The starting design was a nanobody that sat against a largely helical face of tellurite resistance protein TerB, from Gammaproteobacteria, with CDR2 supplying most of the interface. Every structure and effect on binding described here was a computational prediction, not a measurement.

Target: MTKSDHIEMSQFAISIFRDDGKLDIEELEVLVKIALRDSTMSEDEKRVLRSILDRLNFDDLNRELILKIEQLEQRFDF

Starting nanobody: QVQLQESGGGLVQAGGSLRLSCAASGNIDSINTMGWYRQAPGKEREFVAAIVTKHVRIYADSVKGRFTISRDNAKNTVYLQMNSLKPEDTAVYYCASLLTGYWGQGTQVTVSS

Structure prediction before any mutation:
Amino acid sequence: MTKSDHIEMSQFAISIFRDDGKLDIEELEVLVKIALRDSTMSEDEKRVLRSILDRLNFDDLNRELILKIEQLEQRFDF
Amino acid sequence: QVQLQESGGGLVQAGGSLRLSCAASGNIDSINTMGWYRQAPGKEREFVAAIVTKHVRIYADSVKGRFTISRDNAKNTVYLQMNSLKPEDTAVYYCASLLTGYWGQGTQVTVSS
């Protein structure tokens, strides 16, 4: 079965949060790699990425993760 | 460098609303993630809310559902809309640029019963 990139991103996010896990920078990089397989980030992929990031709490954040999110928002305008 | 100036603080009755503003000036291209912290007398400064660039918003659990952070990039201003205020929200509220370490001078919010 062939899946679109935004569906694969959503499935990966479910696995992160199912185990009481928190998003880290390695997992964010995996999401971005999936989104950029076609060299651009689609509007569906941007929407999914925003929904994943909206689940963050302050206790989950560190300086490196915030920096990465800033760089992604600037580059891809999501 | 960057200057941050808060405004909008004051005295308000419990259950009321207040909107804080934080205007940024100077080399504002160097700041992205902005937020609000607060400090009550005798307590440590605590995180309230942050906005990462323009979309991702993060809140302390104690204010979720009552406070909303937003920004107006044309005015280089970040806002904190505070609804359903409680006496325990009484504090000096500070605007900050989270990664670059700029702070405003603070604005007093007092919530009376």

Numbering runs sequentially along each chain, without an antibody scheme. In CDR2, V52, V56 and I58 lay against hydrophobic target residues, including L53, F58, L61 and I69, while K54 reached target E73 and D77. From CDR1, N32 and T33 met target E70, and from CDR3, L99 rested on target R63, I66 and L67. Each variant was made from, and compared with, the best design so far, called the template.

The predicted effect of T33I+V52A+K54E was much weaker binding. No reliable pose emerged. The edits removed a hydroxyl beside target E70, shrank a side chain resting on target I69, and put an acid where lysine had paired with target D77. Any of these could have contributed.

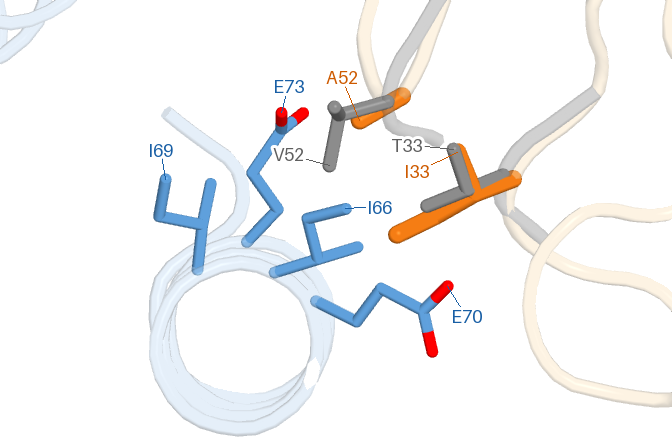
T33I and V52A, laid onto the earlier pose near target I66, I69, E70 and E73, with old side chains gray, new ones orange and the target blue. Here and below, any dashes link polar atoms that lie close in one sampled model; a bond that most other predictions lack is treated as absent in the text.

L99Q was predicted to reduce affinity. Leucine had packed against target R63, I66 and L67, and the variant could not be placed with confidence. A polar amide probably suited this greasy patch poorly.

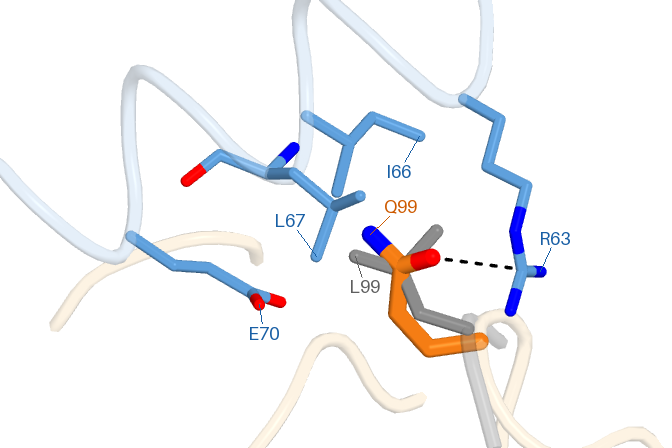
L99Q beside target R63, I66 and L67.

V56T, placed in the template, shifted predicted binding favorably. Valine had rested on target L53. Threonine instead packed on target I69 and hydrogen-bonded to target E73 through both side chain and backbone, although binder H55 lost its contact with target R50. Threonine is about the size of valine, so its hydroxyl probably supplied the gain. The edit was carried forward.

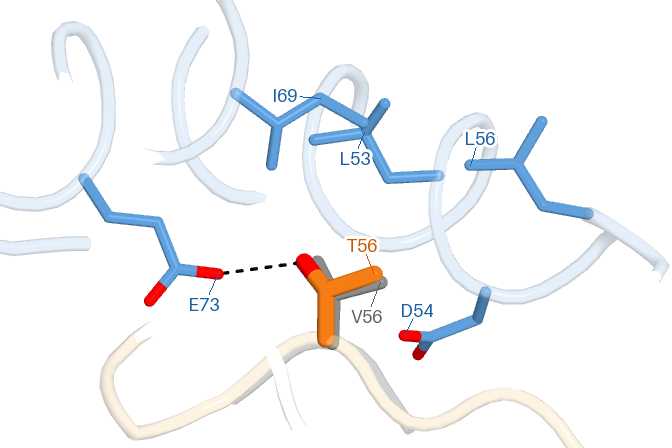
V56T with target L53, I69 and E73.

The T33S variant showed essentially unchanged predicted binding. Serine gave up the packing on target I66 and a backbone bond but still hydrogen-bonded to target E70, suggesting that threonine's methyl group added little. The template kept T33.

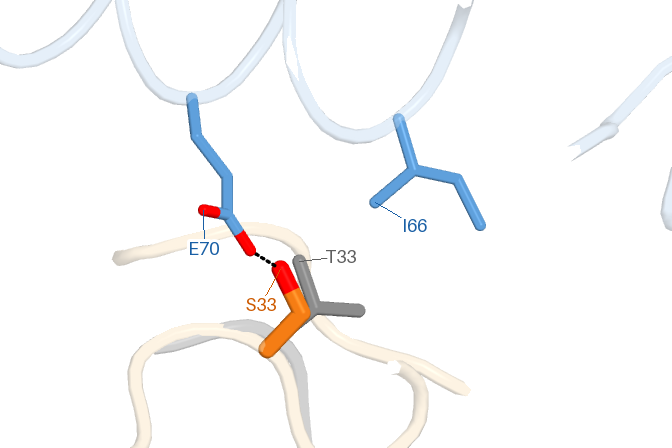
T33S beside target I66 and E70.

The expected effect of V52N on affinity was strongly detrimental. Valine had lain against target I69 and E70, and with asparagine no dependable pose was found. Burying an amide costs its bonds to water, and this site probably offered nothing in return.

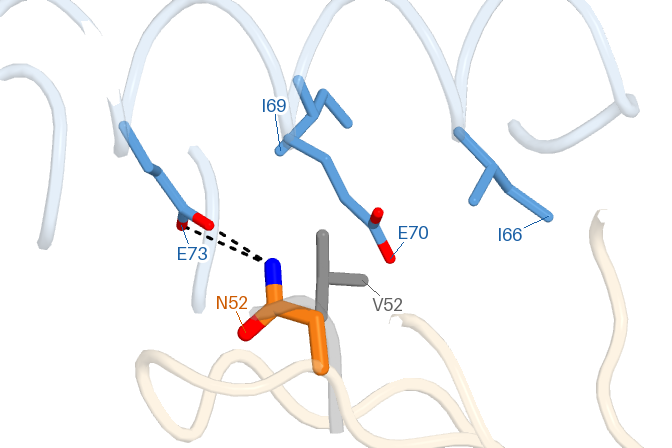
V52N near target I66, I69 and E70.

The predicted effect of V52I+H55Y+I58V was stronger binding. The larger I52 extended its packing to target I66. Y55 kept histidine's contact with target F78 and its backbone bond to E73, adding packing on E73 and D77 and a hydrogen bond to D77. V58 touched target L56, N57 and L61, as isoleucine had, and binder T56 gained a hydrogen bond to target R50. No edit could be credited alone, and all three entered the template.

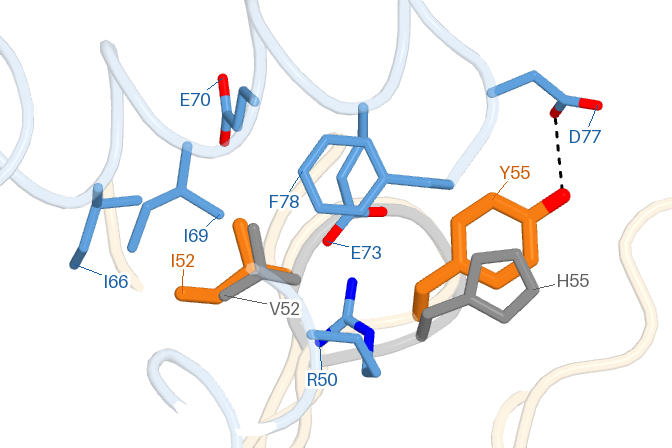
H55Y and V52I with target I66, I69, E73, D77 and F78.

T53P+Y55F+Y59D was predicted to reduce affinity sharply. The model could not settle on a pose. Proline may have distorted CDR2 where threonine had touched target E73, and phenylalanine lacked the hydroxyl with which tyrosine could bond to target D77. Binder Y59 had made no lasting contact. The cause could not be narrowed further.

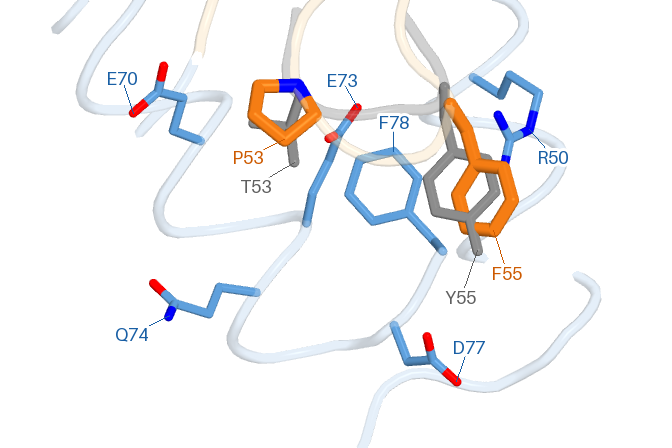
Y55F and T53P near target E73, D77 and F78.

L99A shifted predicted binding unfavorably. Alanine kept the backbone hydrogen bond to target R63 but lost leucine's packing on R63, I66 and L67, and binder I52 also lost touch with target I66. Together with L99Q, this suggested that the position needed hydrophobic bulk.

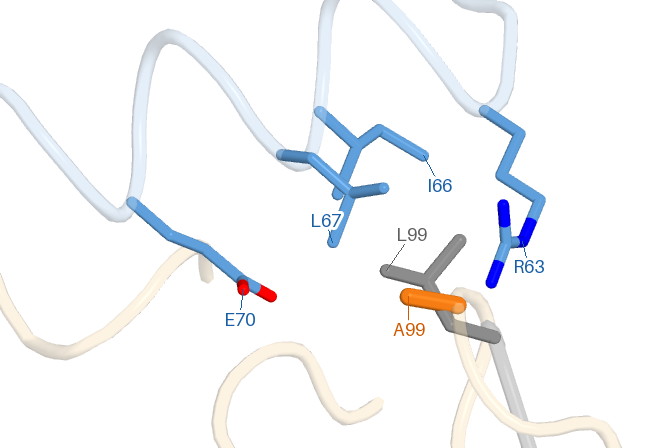
L99A beside target R63, I66 and L67.

T33S, tried in the newer template, showed about the same predicted binding. Again the hydrogen bond to target E70 survived while the packing on I66 disappeared. Threonine stayed.

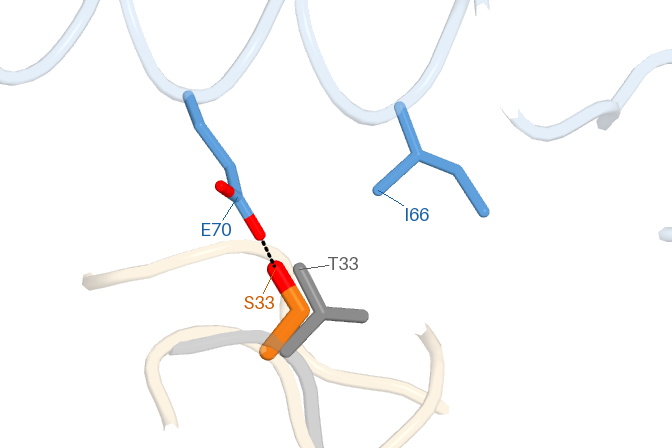
T33S with target I66 and E70.

The expected effect of Y55W on affinity was detrimental. Tryptophan preserved the hydrogen bonds to target E73 and D77 and the packing on E73 and F78, but no longer packed on D77. The larger ring may have fitted less snugly, though the contacts explained the decline only partly.

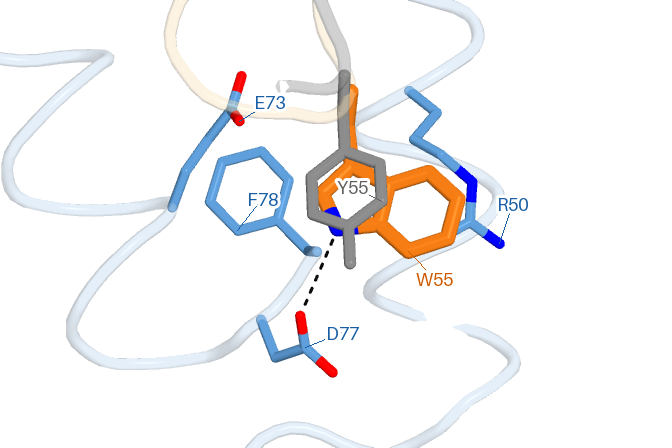
Y55W among target E73, D77 and F78.

The predicted effect of V58D was far weaker binding. Valine had nestled against target L56, N57 and L61, and aspartate yielded no trustworthy pose. A charge pressed against leucines was probably too costly to strip of water.

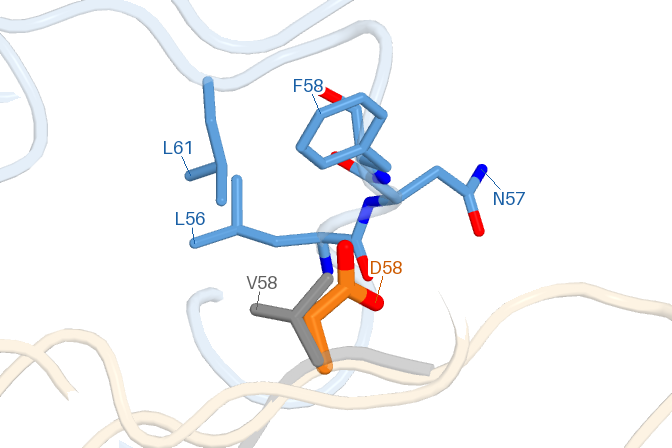
V58D, laid onto the earlier pose, near target L56, N57 and L61.

T53G was predicted to enhance affinity. Threonine had packed on target E73, whereas glycine only grazed E70 and E73. Meanwhile binder I52 traded its contact with target E70 for one with L61. Removing the side chain may have let CDR2 settle so that I52 faced a more hydrophobic surface. G53 joined the template.

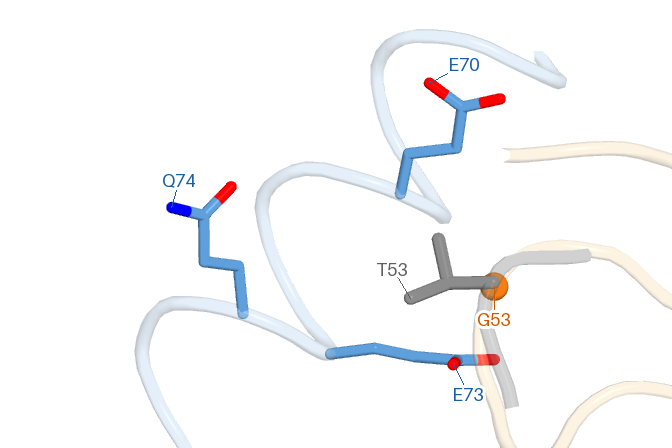
T53G near target E70 and E73.

I52L+Y55N+L98V moved predicted binding in an unfavorable direction. L52 reached the same target residues as isoleucine, and position 98 remained marginal, brushing target I66 instead of F58. N55 made hydrogen bonds involving backbone atoms with target R50, E73 and F78, but lost tyrosine's packing and its bond to D77. Binder V58 picked up target F58. The missing ring was a plausible cause, though it was not tested alone.

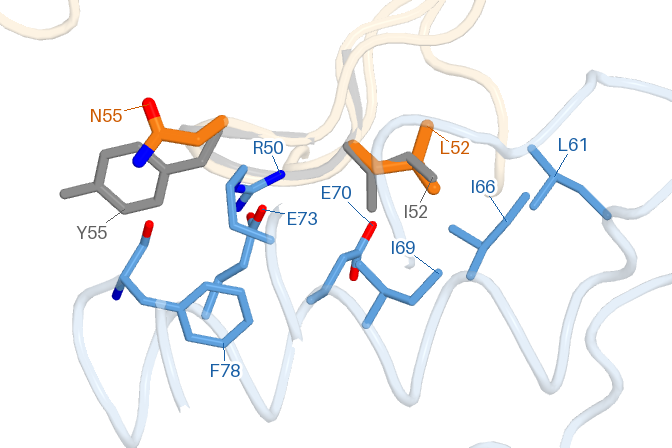
I52L and Y55N with target R50, L61, I66, I69, E73 and F78.

The G53L+Y55D+V58I variant showed much poorer predicted binding. It had no convincing pose. Leucine added bulk where glycine had helped, and aspartate replaced a ring with a negative charge beside target E73 and D77. Isoleucine had been accommodated at binder position 58 earlier, making it the least likely culprit.

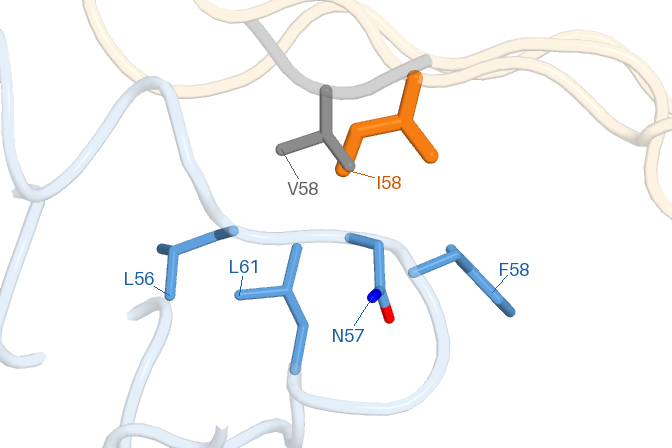
V58I near target L56, N57, F58 and L61.

No appreciable effect on affinity was expected from L99F. Phenylalanine kept the packing on target R63 and I66 and spread onto F58, L61 and N62, but lost L67 and the backbone bond to R63. Binder I52 also lost target L61. Gains and losses apparently cancelled, and leucine was retained.

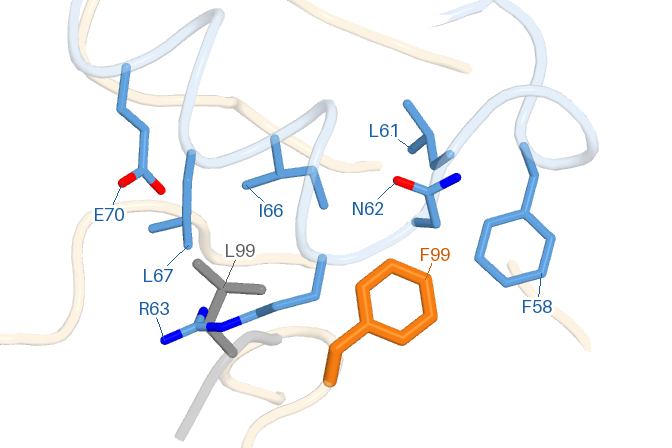
L99F among target F58, L61, N62, R63, I66 and L67.

The predicted effect of N32K+Y55H+T56V was weaker binding. K32 packed on target E70 as asparagine had, without forming a salt bridge. The other edits restored starting residues: H55 lay on target R50 and F78, and V56 returned to target L53. Their predecessors' hydrogen bonds to target R50, E73 and D77 vanished, probably outweighing new packing between binder K54 and target E73.

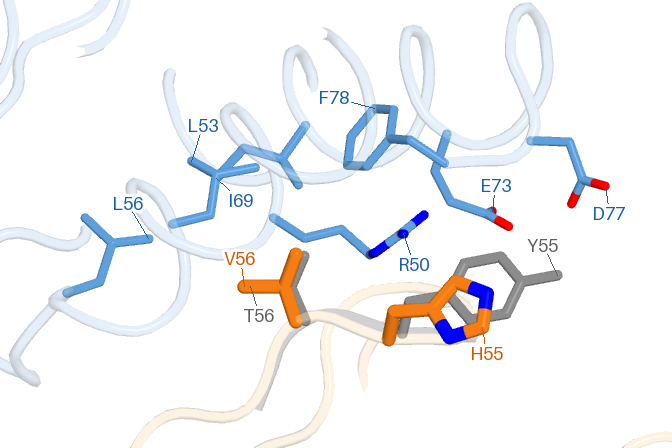
Y55H and T56V with target R50, L53, I69, E73, D77 and F78.

T33W+K54Y+Y55K was predicted to reduce affinity greatly. W33 still touched target I66 but lost the hydrogen bond to E70. Y54 kept lysine's backbone bond to target E73. K55 retained its own backbone bond to E73 and packing on target F78, but lost tyrosine's other contacts and made no salt bridge with D77. Binder L99 also lost its backbone bond to target R63. The damage could not be assigned to one edit.

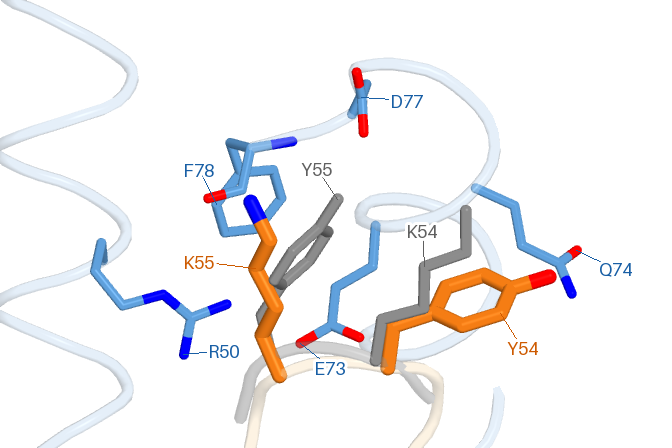
Y55K and K54Y near target E73, D77 and F78.

Y59Q left predicted binding about where it was. Tyrosine had only skimmed target N57, and glutamine made no persistent contact, as befitted a position at the margin. The template kept Y59.

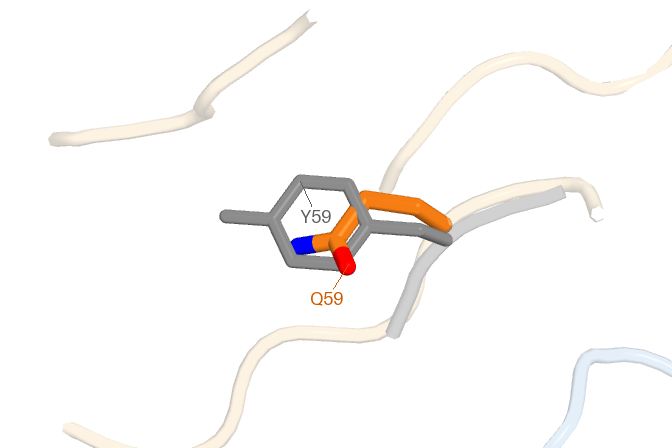
Y59Q, with no target residue close enough to be drawn.

The best design overall carried V52I+T53G+H55Y+V56T+I58V. It was predicted to bind far better than the start, with moderate confidence in the modelled interface.

Final nanobody: QVQLQESGGGLVQAGGSLRLSCAASGNIDSINTMGWYRQAPGKEREFVAAIIGKYTRVYADSVKGRFTISRDNAKNTVYLQMNSLKPEDTAVYYCASLLTGYWGQGTQVTVSS

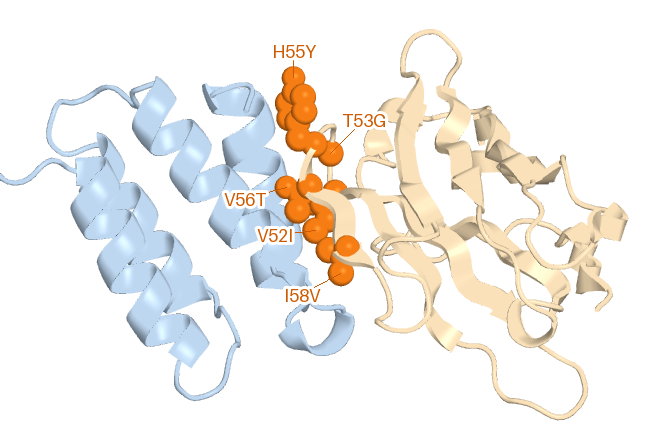
The final complex, with the target pale blue, the binder pale orange and the side chains that differ from the start as orange spheres.

The predictions favored a binder that covered the target's hydrophobic patch and hydrogen-bonded to its charged rim. On the hydrophobic side, that meant isoleucine at binder position 52 against target L61, I66 and I69, valine at 58 against target L56 and L61, and leucine or phenylalanine at 99 against target R63 and I66. At the rim, they favored tyrosine at binder position 55 for target D77 and F78, threonine at 56 for target R50 and E73, and threonine or serine at 33 for target E70. Glycine was preferred at binder position 53, while 59 tolerated glutamine.

The models argued against polar or charged side chains at binder positions 52, 58 and 99, against shrinking 99 to alanine, and against enlarging 55 to tryptophan. Acids facing target E73 and D77, and bulk or proline at binder position 53, also looked unfavorable, though that evidence came only from combined edits.